# Fitting a nanobody to the SufBD family protein PH0883

A glutamate juts from the start of a helix on PH0883, an iron-sulfur cluster assembly SufBD family protein from Pyrococcus horikoshii. Together with nearby methionines and charged loops, it forms the site facing our nanobody.

Target sequence: MLLNGEDGSMTIKINHVKEYEALVEIYKKEGLDTSLFGNRIAAIIISGDKIIGLNSVPGVKIRGEEVENGVKADIEIADNVKLPFPIHLCTGYLRSEGYQKVIFNIKIGKNSIVKFTSHCIFPYAKDFSHEALTSIKVGENSWVSYEDEHIHGEGVRMISKTEIELNKNARYTGKFSLTKHRAKELKLEMIANLGERSVLELESKVKAVKDDSVEVREVAYLKGAYSRANLKSTVIAFDEARANVVNEAYGFGDYAKGHVECHEIVKGNADVQTVPLLRVKNDKAELTHEASIGRINEAQLMQLMAKGLTDEEATELIIRGLLGEY

Starting nanobody: EVQLVESGGGLVQPGGSLTLSCAASGFTFSSYALGWYRQAPGKKRELVAGITSGGRTVYMDSVKGRFTISRDNAKNSVYLQMNSLRAEDTAVYYCAAKLWYRGSWDYWGQGTLVTVSS

This is the structural model for those sequences.
């Protein structure tokens, strides 16, 4: 399969057609957007320790290196780039056992607007460890959105560490979601440094069931004047699952403004703890926090079931009510 | 081995009454929510009445005021008192038990037929 890019001829590299097609079929089955495999999409597609698809487009350069147990990738967005389509990051592992490490270094130039769509695809994993290290540097006046949705088998142990650096007037909106598939063991850490007038919005949603163990740590250093951060974590925990969420905000800049939201929904014997750490280091900075802990009420659940809903439908309706939205 | 055994079904005239009983064994009864489901031929199974582990009761709208669910934890039994029976109440009635936070009912009985006919 052959593609050409605006800043020079680039060809999409498909070295493992069977694995590539398997990933596309998994996207179809799971209701993910298969147009992300199109020829106008800057993309890196990883399976195991192999790069099985690679495409650059005008203004976006993607370079990848196959390493032991994984891939390192450098993604550079030029100045003054406004992309009409998302950049696709696909990280697949189609075996039941093993280890994978992926390193992404992402640099966005000045005055650029880009969207990343990221998927980790581990549908058959029974005993699999995944480590992801991501560094994102956003140039002045640039706006980045990064959406990350995962497909996991029953036995994934995941550690994901992301560092974000926002230059003057930069904006970053990040969303992470693992609610439809088994978390099992999940450790997420996101650390962001905010320059002057920069804006950070992070949202993470995790559902933990059975004996799952979830740790989430999100940190915002509001270093620049007028920097703003909103950190929102939602944890839904059933059965005997355990979750620990630490949201940190540090107000250094004049008129820095940070807000931390933690929402917990518990059903059964699950144990969820949230710890906000807010440190105002400048008397002109303002940091606030909001937390809610909701427990699903047995009688309310059963009453909805008596109105014709399944347990799953009734549970979802109650969760929506407790969270105020989806 | 877990068992839920229903009894008390039968033929009754409209306006009549029946008491359904369900005897349970093989699990810690007091920790479970209990329910009575019914299924008429060609219809979906529906929750008629439920009782929480703590004794709170819930009912589908069409039986509210006519049916009463109760439990006796000392006898490991759940009951459904059905009064003012109507033809539309004709169905096989099933006893079910679950830990309330589980997504599915853990245990089901074999069912007992209730026919309301003149």
């Amino acid at each position: 399969m052959l593609l050409n890019g605006e800043d020079g001829s680039m060809t999409i590299k498909i070295n493992h057609v069977k694995e590539y097609e398997a990933l596309v079929e998994i996207y179809k089955k799971e209701g993910l957007d298969t147009s992300l495999f199109g020829n106008r999409i800057a993309a890196i597609i990883i399976s195991g320790d192999k790069i099985i698809g690679l495409n650059s487009v005008p203004g976006v350069k993607i370079r990848g290196e196959e390493v032991e147990n994984g891939v390192k990738a450098d993604i550079e967005i030029a100045d003054n780039v406004k992309l009409p389509f998302p950049i696709h990051l696909c990280t697949g592992y189609l075996r039941s056992e093993g280890y994978q490490k992926v390193i992404f270094n992402i640099k966005i130039g000045k005055n650029s607007i880009v969207k990343f769509t990221s998927h980790c695809i581990f549908p058959y994993a029974k005993d699999f460890s995944h480590e992801a290290l991501t560094s994102i540097k956003v140039g002045e006046n640039s706006w980045v959105s990064y959406e990350d949705e995962h497909i996991h088998g029953e036995g994934v142990r995941m550690i994901s560490k992301t560092e974000i650096e926002l230059n003057k007037n930069a904006r970053y909106t990040g969303k992470f979601s693992l609610t439809k598939h088994r978390a099992k063991e999940l450790k997420l850490e996101m650390i962001a440094n905010l320059g002057e007038r920069s804006v950070l919005e992070l949202e993470s949603k995790v559902k933990a069931v059975k004996d799952d163990s979830v740790e989430v740590r999100e940190v915002a250093y509001l270093k620049g004047a007028y920097s703003r951060a909103n950190l929102k974590s939602t944890v839904i925990a059933f059965d005997e699952a355990r979750a620990n969420v630490v949201n940190e905000a540090y107000g250094f800049g004049d008129y820095a403004k940070g807000h931390v939201e933690c929402h917990e929904i518990v059903k059964g014997n699950a144990d969820v703890q949230t710890v906000p750490l807010l440190r105002v280091k400048n008397d002109k900075a303002e940091l606030t926090h909001e937390a809610s802990i909701g427990r699903i009420n047995e009688a309310q659940l059963m009453q909805l079931m008596a109105k014709g809903l399944t347990d799953e439908e009734a549970t979802e309706l109650i969760i929506r009510g407790l969270l105020g939205e989806y | 081995e877990v068992q839920l055994v229903e009894s008390g079904g039968g033929l009754v005239q409209p306006g009549g009454s029946l008491t359904l009983s369900c005897a349970a064994s093989g699990f810690t009864f007091s920790s479970y929510a209990l329910g009575w489901y019914r299924q008429a031929p060609g219809k979906k199974r529906e929750l008629v009445a439920g009782i929480t582990s703590g004794g709170r009761t819930v009912y589908m709208d069409s039986v509210k005021g006519r049916f009463t669910i109760s439990r006796d934890n000392a006898k490991n039994s759940v009951y459904l008192q059905m009064n003012s029976l109507r033809a539309e109440d004709t169905a096989v009635y099933y006893c079910a038990a679950k830990l309330w936070y589980r997504g599915s009912w853990d245990y089901w009985g074999q069912g007992t037929l209730v026919t309301v006919s003149s």

Every structure and outcome here comes from computation, not measurement. Numbering is sequential along each chain rather than by an antibody scheme, and residues above 118 always belong to the target. Each candidate mutates the working design, the best nanobody so far.

## W100Y and R102E

True or false: W100Y with R102E, both in CDR3, strengthens binding.

Result: False; predicted binding gets far weaker, and the starting design stays.

W100 lies against target K267, G268, I296, E298 and L301, while R102 grazes K267 and D311. The candidate cannot be placed reliably, so its contacts are unknown. A smaller ring or a negative charge near D311 could be responsible.

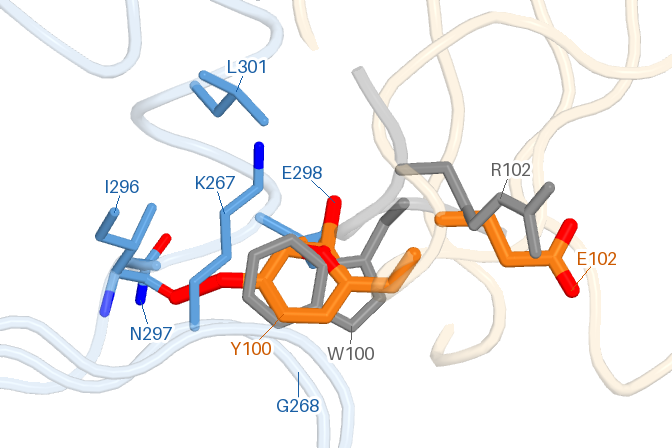
W100Y and R102E near target K267, I296 and E298, with old side chains gray, new ones orange and target residues blue. These views use one predicted model apiece and draw its polar contacts as dashes; a bond that most other predictions lack is treated as absent in the text.

## R56T and W100F

Is R56T in CDR2 with W100F affinity-enhancing, affinity-reducing or neutral?

Result: Affinity-reducing in the prediction, so the pair is dropped.

T56 touches target A299 just as arginine does. F100, however, keeps only E298 of tryptophan's partners, and backbone hydrogen bonds from binder Y59 to Q303 and Y101 to K267 disappear. Phenylalanine is probably too small to span this patch.

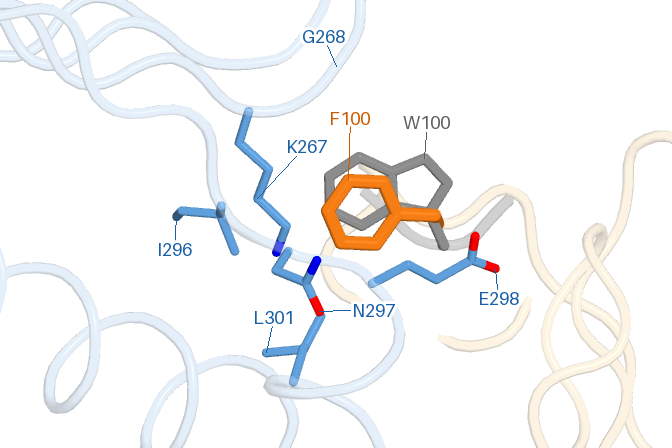
W100F beside target K267, G268, I296, E298 and L301.

## A33S, R56T, G103P and S104G

In what direction, if any, do these mutations across the CDRs move binding?

Result: Upward, as modelled. This becomes the working design.

S33 keeps alanine's contact with target M302 and adds a hydrogen bond to E298, while T56 stays on A299. In CDR3, P103 rests on E312 and the G104 backbone hydrogen-bonds to D311, where the old residues hardly engage. Proline and glycine may reshape the loop favorably, though no mutation can be credited alone. The gain comes despite W100 losing L301 and Y101 its backbone bond to K267.

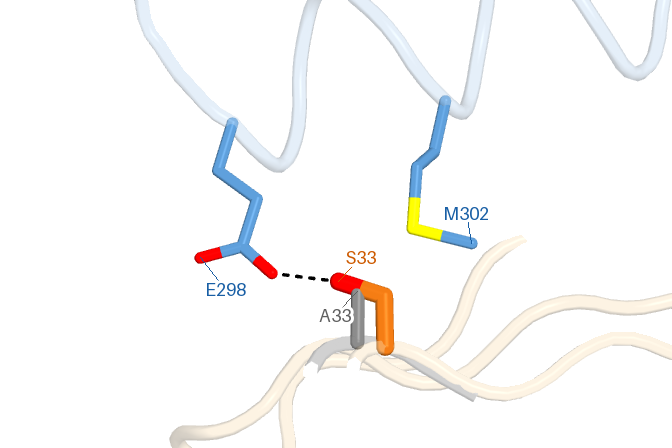
A33S with target E298 and M302.

## S33T

Suppose the working design acquires S33T in CDR1. Which way does binding move?

Result: Probably nowhere; predicted binding stays flat, and S33 remains.

Both hydroxyl side chains hydrogen-bond to target E298 and touch M302. Threonine's extra methyl group seems to fit without adding anything.

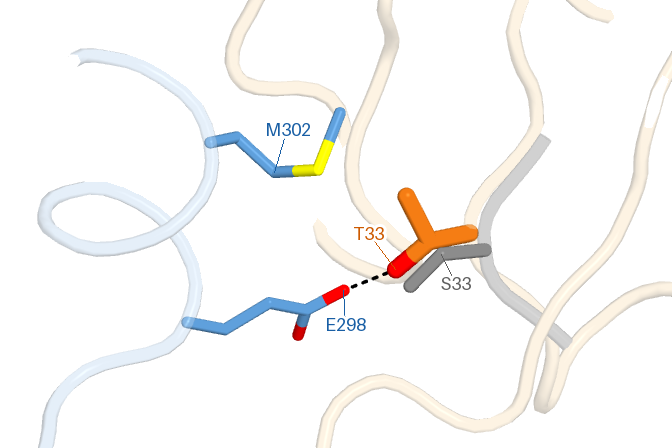
S33T with target E298 and M302.

## L34M, W100Y and G104Y

True or false: this combination tightens binding.

Result: False; computed binding weakens, and the candidate is set aside.

Binder position 34 only brushes target M302 either way. Y100 gains a hydrogen bond to R295 and keeps E298, but gives up K267, G268 and I296. Y104 loses glycine's backbone bond to D311. Either CDR3 loss could explain the decline.

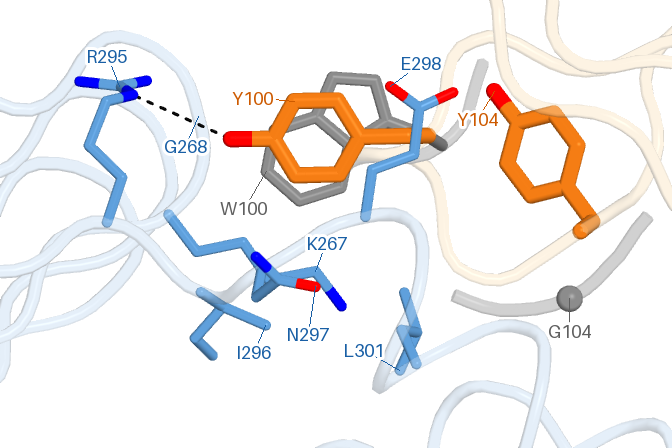
W100Y and G104Y with target K267, G268, R295, I296 and E298.

## S33A and K64E

How would you classify this pair: affinity-enhancing, affinity-reducing or neutral?

Result: Neutral, by prediction. The working design is unchanged.

A33 still meets target M302 but cannot hydrogen-bond to E298, which suggests that bond is dispensable. Framework position 64 makes no lasting contact with either charge.

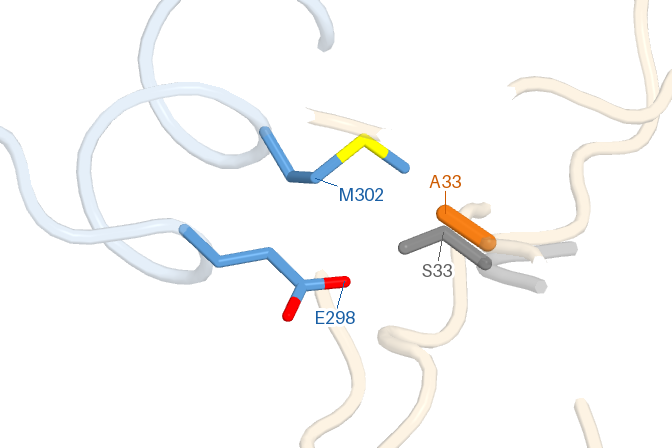
S33A beside target E298 and M302.

## S33A and Y101F

Where, if anywhere, does S33A with Y101F in CDR3 take binding?

Result: Downward in the model, so neither is kept.

A33 again loses its bond to target E298. That looked harmless before, so suspicion falls on Y101F. Phenylalanine sits against K267 and G268 as tyrosine does; the missing hydroxyl may matter, but these contacts do not show why.

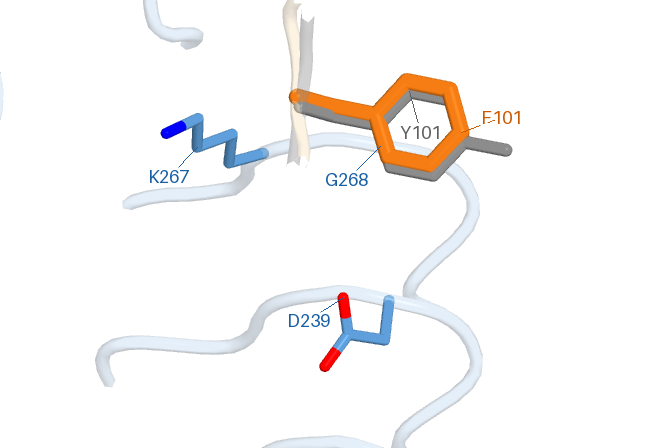
Y101F with target D239, K267 and G268.

## S33A and Y101H

If the working design instead pairs S33A with Y101H, which way does binding go?

Result: Downward, most likely, according to the prediction. Y101 stays.

A33 behaves as before, while H101 loses target G268 and only skims K267. Histidine's smaller ring apparently covers this surface less well.

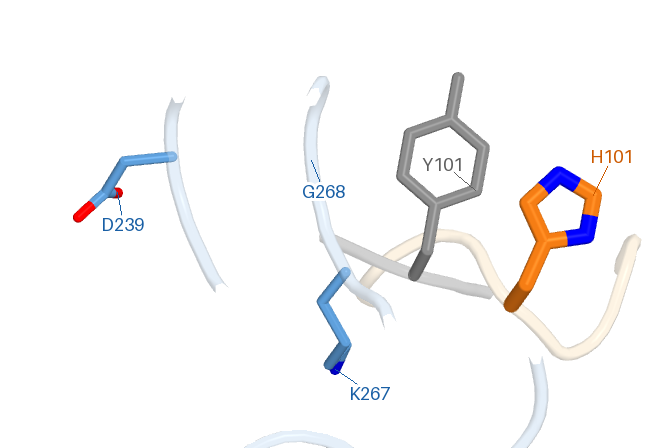
Y101H with target D239, K267 and G268.

## S31K, S33T, S53R and K64E

True or false: these mutations together strengthen binding.

Result: True, predicted binding improves, and all are carried forward.

In CDR2, R53 retains serine's backbone bond to target E298, lies along that glutamate and replaces the side-chain hydrogen bond with a salt bridge. This charge pairing is a plausible cause, though it is not tested alone. T33 keeps serine's contacts, and positions 31 and 64 remain off the interface. Elsewhere, binder V58 gains contact with A306, and Y101 with D239.

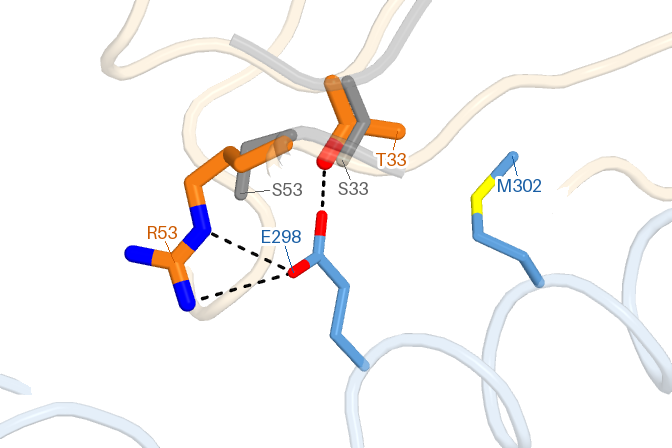
S33T and S53R with target E298 and M302.

## K31R, R102K and G104N

Does this candidate count as affinity-enhancing, affinity-reducing or neutral?

Result: Slightly affinity-enhancing, as computed. It becomes the working design.

The salt bridge from binder position 102 moves from target E240 to D239. N104 gives up the backbone bond to D311 and just grazes E312, while P103 gains contact with D311. Position 31 still has no steady partner. These trades may nearly cancel.

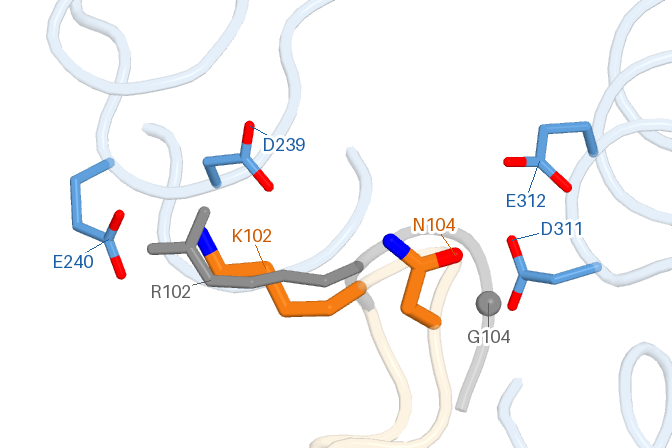
R102K and G104N with target D239, E240, D311 and E312.

## L99I

In what direction, if any, does L99I in CDR3 shift binding?

Result: Slightly upward in the prediction, and I99 is kept.

Neither residue steadily touches the target, so contacts do not explain the gain. Isoleucine branches closer to the backbone and might steady the loop beside W100.

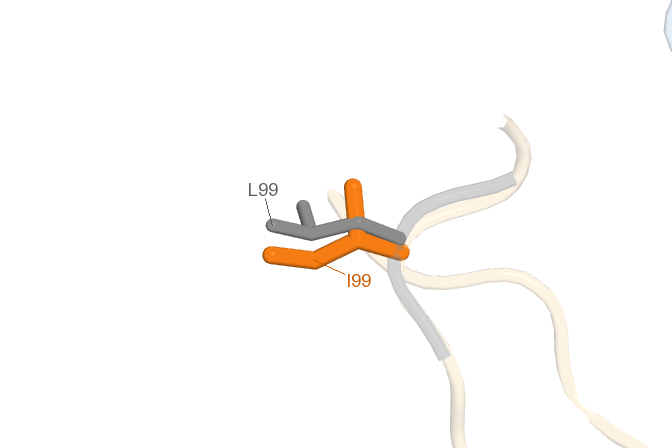
L99I, with no target residue close enough to draw.

## R31K, K102R and N104G

Imagine the working design takes back these earlier residues. Where does binding move?

Result: Slightly downward, the model suggests, so the reversions are dropped.

G104 regains the backbone bond to target D311 that asparagine lacks, and W100 picks up N297, but P103 loses D311. Position 31 stays uninvolved. Here either lysine or arginine at 102 merely brushes D239 and D311, so the earlier salt bridge looks fragile.

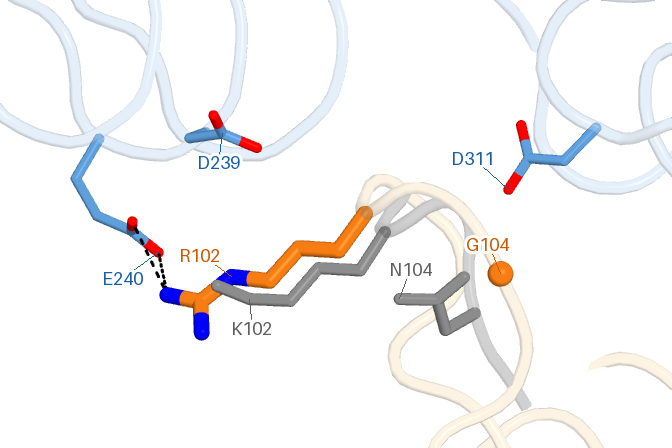
K102R and N104G with target D239, E240 and D311.

## T52K

True or false: T52K in CDR2 strengthens binding.

Result: False; binding is expected to be far weaker, and T52 stays.

T52 nestles against target E298 and A299, whereas the lysine candidate finds no dependable placement. Although its charge complements E298, lysine is probably too long for this space.

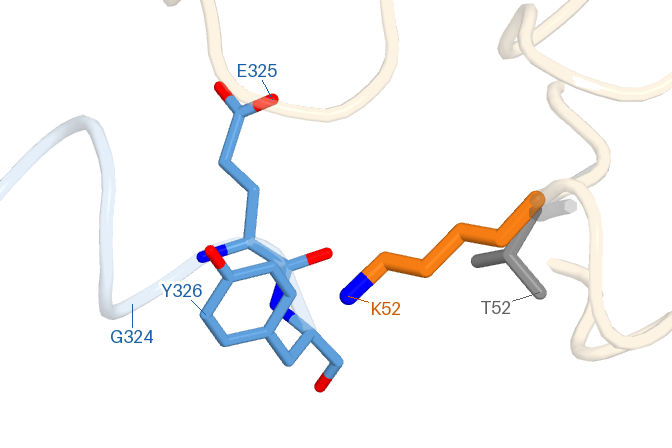
T52K, with the earlier binder overlaid on the candidate's pose and target G324, E325 and Y326 drawn.

## R31K, I99L and K102R

Is this set of reversions affinity-enhancing, affinity-reducing or neutral?

Result: Affinity-reducing, as modelled. The working design stands.

Binder positions 31 and 99 remain without steady contacts, and R102 grazes target D311 but no longer D239. W100 loses L301, and Y101 loses a hydrogen bond to N269, hinting at an indirect shift in CDR3.

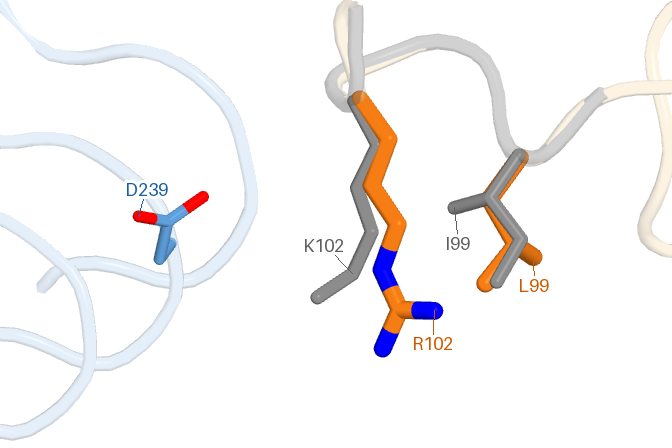
K102R and I99L with target D239.

## The final design and what the target wants

The best design overall is the one reached with L99I: EVQLVESGGGLVQPGGSLTLSCAASGFTFSRYTLGWYRQAPGKKRELVAGITRGGTTVYMDSVEGRFTISRDNAKNSVYLQMNSLRAEDTAVYYCAAKIWYKPNWDYWGQGTLVTVSS

It carries S31R, A33T, S53R, R56T, K64E, L99I, R102K, G103P and S104N. Its predicted binding is far better than that of the start, with moderate confidence in the modelled interface.

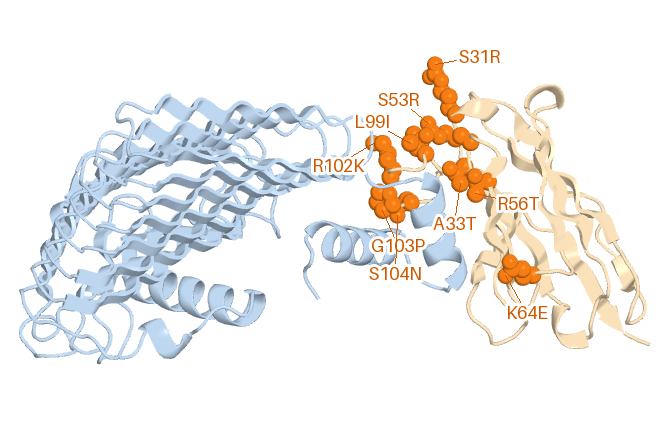
The final complex, with the target pale blue, the binder pale orange and side chains that differ from the start as orange spheres.

The predictions favor surrounding target E298 with a small residue at binder position 33, a compact threonine at 52 and an arginine at 53. In CDR3 they favor tryptophan at 100, spanning K267, I296, E298 and L301, and tyrosine at 101, which covers K267 and G268 and hydrogen-bonds to E240 and N269. Isoleucine at 99 helps slightly, and proline at 103 fits against D311 and E312.

Binder L47, V58 and W105 cover the target's hydrophobic M302, M305 and A306, while salt bridges join K98 to D311 and D61 to K307, though no candidate tests these positions. The predictions argue against smaller rings at 100, phenylalanine or histidine at 101, and lysine at 52.